The target is an archaeal DsrE family protein.

Target sequence: MCGKLLVVILSGDDQYKVQWGLRLALNSYRHPYGEKLVDDVKVLLFGLGCSIVNPKMPYYEKFKERINALTDASVEVATCVSIVKQINLEEESKVLGIKLVHASVYTSQCVSEGYTIMTF

Starting binder sequence: NKFEKLDKLDAMLIMQDVADYVMWKGKGFSEREKNFLAEQVLAVFEQGMEGYIDEGVDIVAEEKPDLSKEEVRKLILDALEELLERAEELHNN

Computed backbone of the complex, before any changes:
Amino acid sequence: MCGKLLVVILSGDDQYKVQWGLRLALNSYRHPYGEKLVDDVKVLLFGLGCSIVNPKMPYYEKFKERINALTDASVEVATCVSIVKQINLEEESKVLGIKLVHASVYTSQCVSEGYTIMTF
Amino acid sequence: NKFEKLDKLDAMLIMQDVADYVMWKGKGFSEREKNFLAEQVLAVFEQGMEGYIDEGVDIVAEEKPDLSKEEVRKLILDALEELLERAEELHNN
């Protein structure tokens, strides 16, 4: 049976954690190495991770292209609606194809559906 | 302008992406992914960071133990040449 993975990006102030977390999510789904053991991957931007879509961040182009690669591969990327409204990044999230969700409900649904959760 | 000065971890991430590209033979990458990777590879060479090519070689060699490191290095160098040609085409068009 193939697994299900939820990657949560928390450390939006650490560009390496963000980029490696997003790379891991994409590679788990595309599976360039070894046996395919995961057939569904979701990404949640939460906490400081919600801010990676801010165009003023110094690494924004790298974050944007990582998110674009995920959406191009049909990997769902979601963000916390409450946080992005508070920091005025709701439209920046939407233009990247990011789904706005209530994070606690979203994570609970993933747990109930058997997702393994990894945080970055 | 588009890429500030690369540090060691930037170069490592880029070479990990190159290794991924080699392992998939490019099939899993979208066209805009290839374009962005090509631009980053160009930055590696323009900034004299090509010493990190061995990171990509090591990754692929671990995944393909039936190939010698020399054979893996050729796969990586061929991919880098392809990506540099793509970057050149992007700048000419």

All structures and binding changes here come from a model's predictions for each variant, and none is measured.

## Variant 1

Problem: What happens when the binder takes L9I in helix 1 and E63Y in helix 3?

Solution: It is predicted to bind more tightly. I9 keeps leucine's contact with target Y16 and also reaches target W20. Y63 packs against target Y33 as glutamate did, and its ring may suit that aromatic neighbor better. Either substitution could be responsible, and both enter the parent sequence, the best design so far.

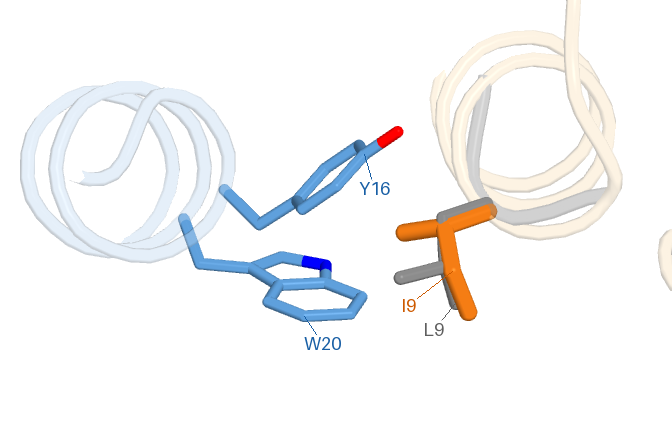
L9I beside target Y16 and W20, with the old side chain gray, the new one orange and target residues blue. Only one of the repeated predictions is pictured each time, with dashes for its possible hydrogen bonds; a bond that most other predictions lack is treated as absent in the text.

## Variant 2

Problem: How do L6K and D7E, in the binder's opening loop, affect binding?

Solution: The predicted effect is strongly negative, so the parent stays. L6 only grazes target K62, while D7 hydrogen-bonds to target Y16. Lysine might repel K62, and the longer glutamate might misplace that bond, but the model cannot position this variant reliably.

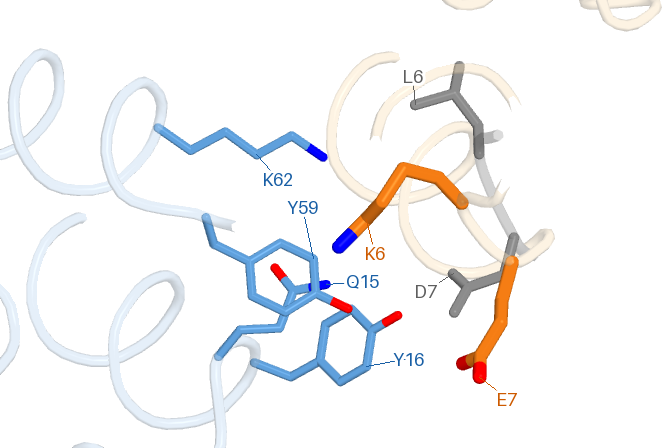
L6K and D7E overlaid on the parent's pose, near target Q15, Y16, Y59 and K62.

## Variant 3

Problem: What comes of R32H in helix 2 with I59V in helix 3?

Solution: The variant is predicted to bind much more weakly and is dropped. H32 still touches target N68 but loses arginine's salt bridge to target D72. Histidine is shorter and mostly uncharged, making it the likelier cause, since V59 keeps its contact with target Y33.

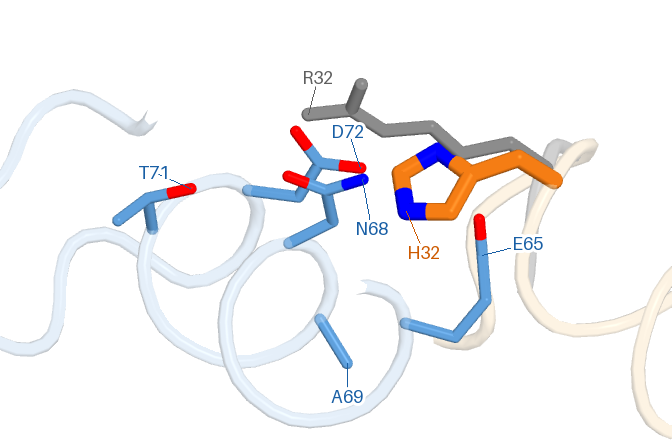
R32H near target E65, N68, A69 and D72.

## Variant 4

Problem: How does helix 1 respond to D10Y and D20W?

Solution: The pair is computed to be highly unfavorable and is discarded. In the parent, D10 forms a salt bridge with target K62, while D20 bridges to target R23 and hydrogen-bonds to target N27 and Y33. Bulky, neutral rings probably cannot replace these charged links, though no dependable pose emerges to show it.

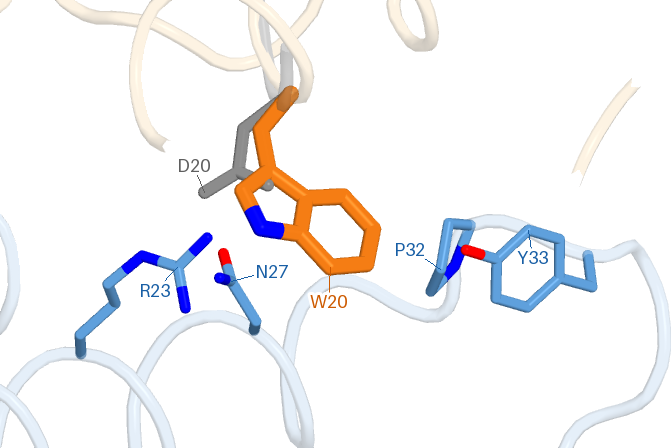
D20W with target R23, N27, P32 and Y33.

## Variant 5

Problem: What do L6E in the opening loop and E33K in helix 2 do?

Solution: Predicted binding is far weaker, and neither is kept. The parent's E33 forms a salt bridge with target R30, so lysine may turn attraction into repulsion. The variant's placement is uncertain, however, and L6E could contribute.

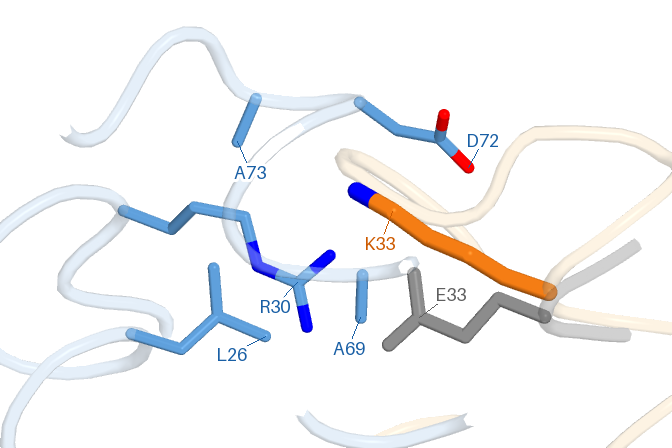
E33K overlaid on the parent's pose, near target R30, A69 and D72.

## Variant 6

Problem: What follows from W24R in helix 1 and Y63Q in helix 3?

Solution: The predicted effect is large and negative, leaving the parent unchanged. W24 lies against target R30, H31 and P32. Arginine loses H31 and brings a positive charge close to R30, a plausible penalty. Q63 still touches target Y33, though without an aromatic ring.

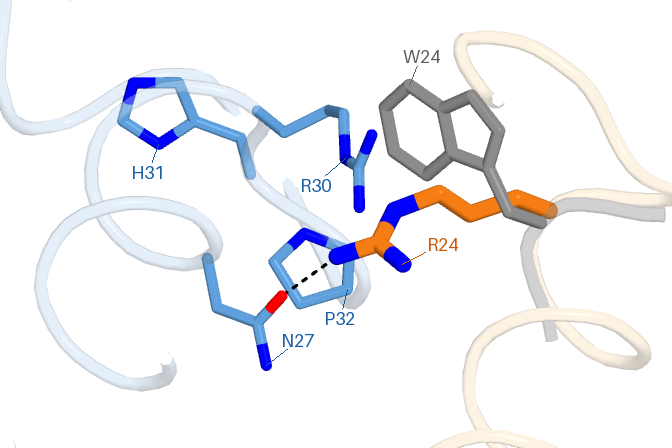
W24R beside target N27, R30, H31 and P32.

## Variant 7

Problem: How does the binder fare with Q40W in helix 2 and I59L in helix 3?

Solution: It is predicted to bind far more weakly, so both are set aside. Q40 hardly reaches target K62, whereas W40 packs against target K62 and E65 and hydrogen-bonds to E65. L59 stays on target Y33. Elsewhere, binder L13 loses target Y16 and binder Q16 loses hydrogen bonds to target W20 and R23, suggesting that the local gain unsettles helix 1.

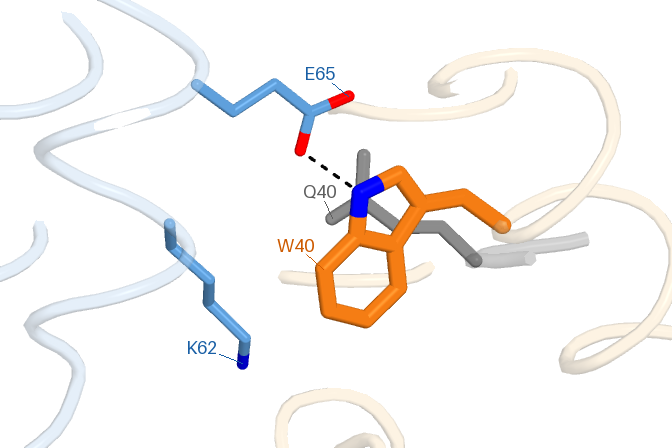
Q40W next to target K62 and E65.

## Variant 8

Problem: What is the effect of two loop substitutions, F3Y and G28I?

Solution: They are computed to be strongly unfavorable together and are not retained. Y3 loses phenylalanine's faint contact with target K62. I28 keeps the backbone hydrogen bond to target R30 and adds packing, but hydrogen bonds from binder Q16 to target R23 and binder A19 to target Y33 disappear. The loop may need glycine's flexibility.

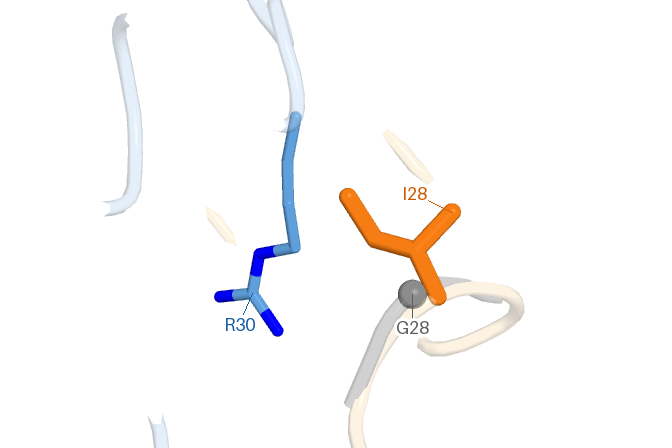
G28I beside target R30.

## Variant 9

Problem: What if helix 2 carries E33Q and Q40S?

Solution: Much weaker binding is predicted, and the parent stands. Q33 stays against target A69 but loses the salt bridge to target R30, while S40 makes no lasting contact. Binder R32 gains a bridge to target E65, and binder L13 slips off target Y16. These mixed changes do not identify a cause.

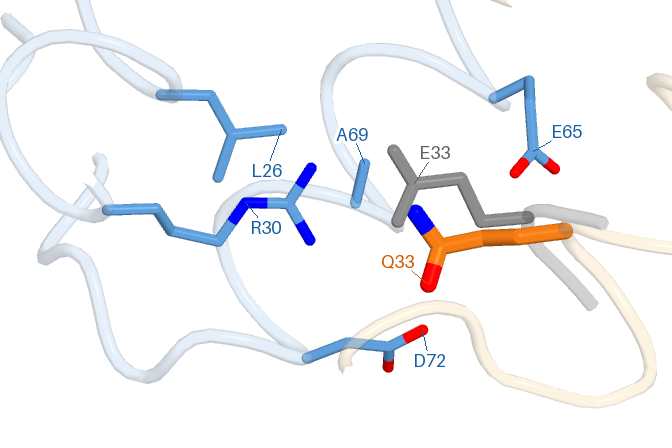
E33Q among target R30, E65, A69 and D72.

## Variant 10

Problem: How do L6F in the opening loop and E33W in helix 2 affect binding?

Solution: The predicted effect is about neutral, so the parent is retained. F6 makes no consistent target contact. W33 gives up the bridge to target R30 but spreads across target E65, R66 and A69. That broader packing may compensate, and the bridge appears replaceable.

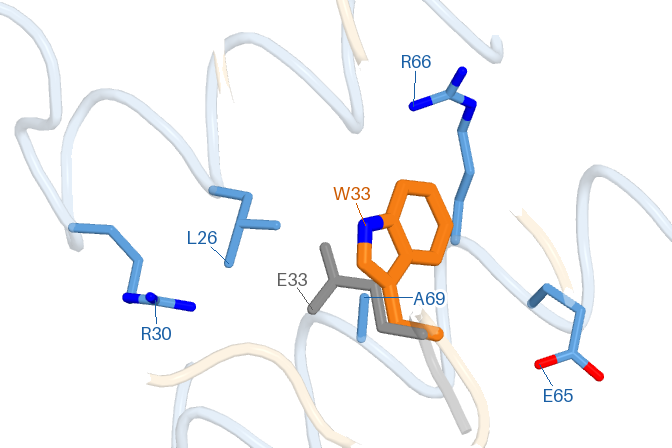
W33, from the E33W substitution, with target R30, E65, R66 and A69.

## Variant 11

Problem: What results from L6I in the opening loop and M23E in helix 1?

Solution: The variant is predicted to bind much more weakly and is abandoned. The parent's M23 rests against target Y33, where a charged glutamate would probably be costly to bury. Without a trustworthy pose, this remains a guess, and L6I may share the blame.

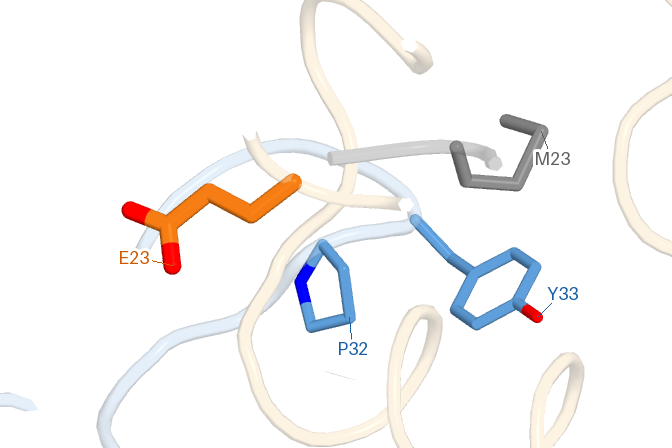
M23E overlaid on the parent's pose, beside target P32 and Y33.

## Variant 12

Problem: What happens with D20V in helix 1 and F29Y in the following loop?

Solution: This combination is computed to be very unfavorable and goes no further. Valine has neither charge nor side-chain hydrogen bonds to offer, and only brushes target R23, N27, P32 and Y33. Position 29 skims target R30 either way, so losing D20's network is the likelier explanation.

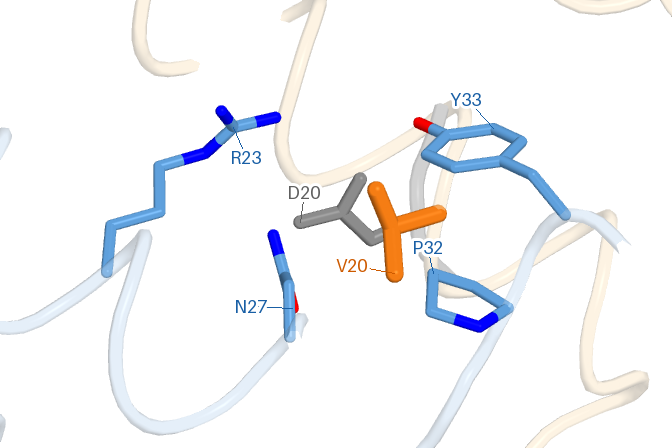
D20V facing target R23, N27, P32 and Y33.

## Variant 13

Problem: How do the helix 1 neighbors A19V and D20N perform?

Solution: Their predicted effect is sharply negative, and the parent remains. Binder N20 keeps a hydrogen bond to target Y33 but loses target R23 and N27. V19 loses alanine's backbone hydrogen bond to Y33. Asparagine resembles aspartate in shape, so the charge probably matters, although valine's bulk may too.

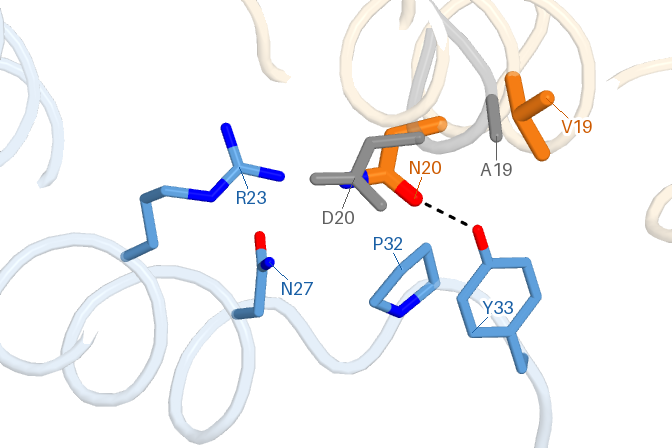
D20N and A19V near target R23, N27, P32 and Y33.

## Variant 14

Problem: What do M12I and W24L do in helix 1?

Solution: The variant is predicted to bind more tightly and becomes the parent sequence. Position 12 has no stable target contact before or after. L24 keeps target R30 and P32 while releasing H31. A smaller nonpolar group may fit better, or I12 may act indirectly, but the contacts alone do not explain the gain.

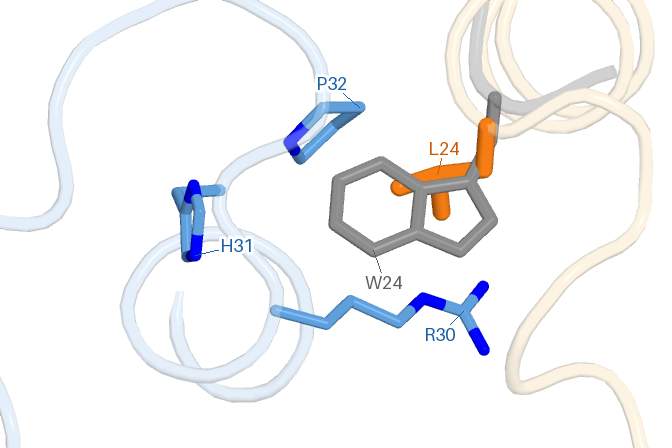
W24L against target R30, H31 and P32.

## Variant 15

Problem: What comes of F29M in the loop before helix 2 and E33S within that helix?

Solution: The predicted effect is positive, and both join the parent sequence. M29 touches target R30 more lightly than phenylalanine did. S33 trades the R30 salt bridge and contact with target A69 for a hydrogen bond to target E65. Binder D20 now bridges to R30, and binder F36 gains contact with target E61. The pair may help by letting D20 engage a second arginine.

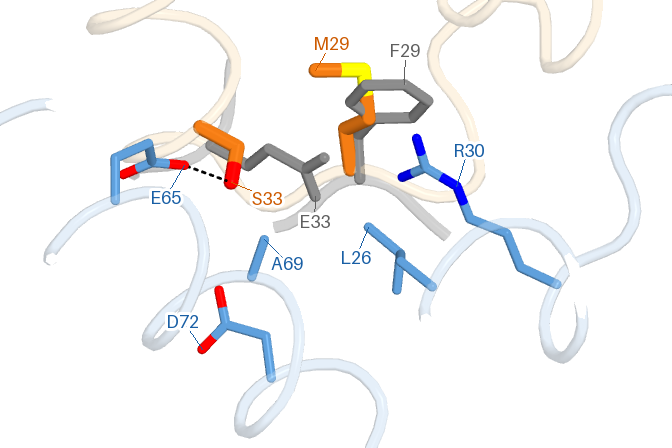
E33S and F29M near target R30, E65, A69 and D72.

## Variant 16

Problem: How does helix 1 handle L13W and D20T?

Solution: Binding is predicted to be far weaker, and the substitutions are rejected. The parent's L13 nestles among target Y16, Q19 and W20, where tryptophan may be too large. Threonine cannot reproduce D20's salt bridges to target R23 and R30. Both explanations are tentative because the model finds no convincing pose.

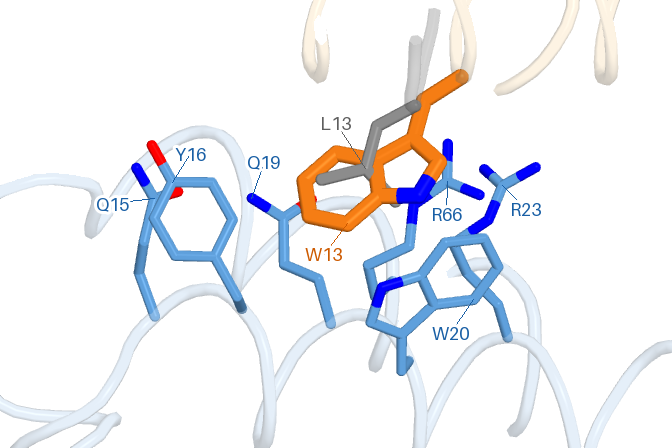
L13W among target Q15, Y16, Q19, W20, R23 and R66.

## What this target wants

Variant 15 is the best design, carrying L9I, M12I, W24L, F29M, E33S and E63Y. It is predicted to bind much more tightly than the start, with a confidently modelled interface.

Final binder sequence: NKFEKLDKIDAILIMQDVADYVMLKGKGMSERSKNFLAEQVLAVFEQGMEGYIDEGVDIVAEYKPDLSKEEVRKLILDALEELLERAEELHNN

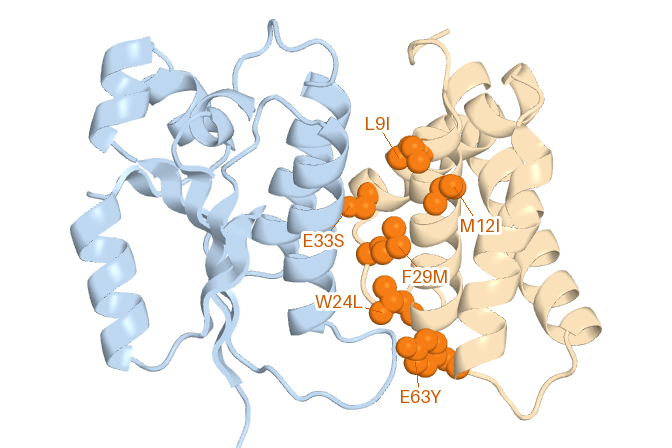
The final complex, with the target pale blue, the binder pale orange and side chains that differ from the start as orange spheres.

The predictions favor acidic side chains on helix 1 facing the target's positive charges: D10 for K62, D17 for R66, and D20 for R23 and R30. Every variant replacing D20 fares much worse, although each carries a second substitution. On helix 2, they favor a long, positive R32 for target E65 and D72, a small, polar S33 for E65, and F36 lying across E61, K62 and E65.

The favored packing uses aliphatic I9 and L13 against target Y16 and W20, with binder Q16 hydrogen-bonding to W20. Binder L24 covers target R30 and P32, while M23, I59 and Y63 gather around target Y33.

The paired results argue against positive charge at binder positions 24 and 33, negative charge at 23, and extra bulk at 13, 19, 28 and 40. They also caution against gaining a local contact at the expense of those along helix 1.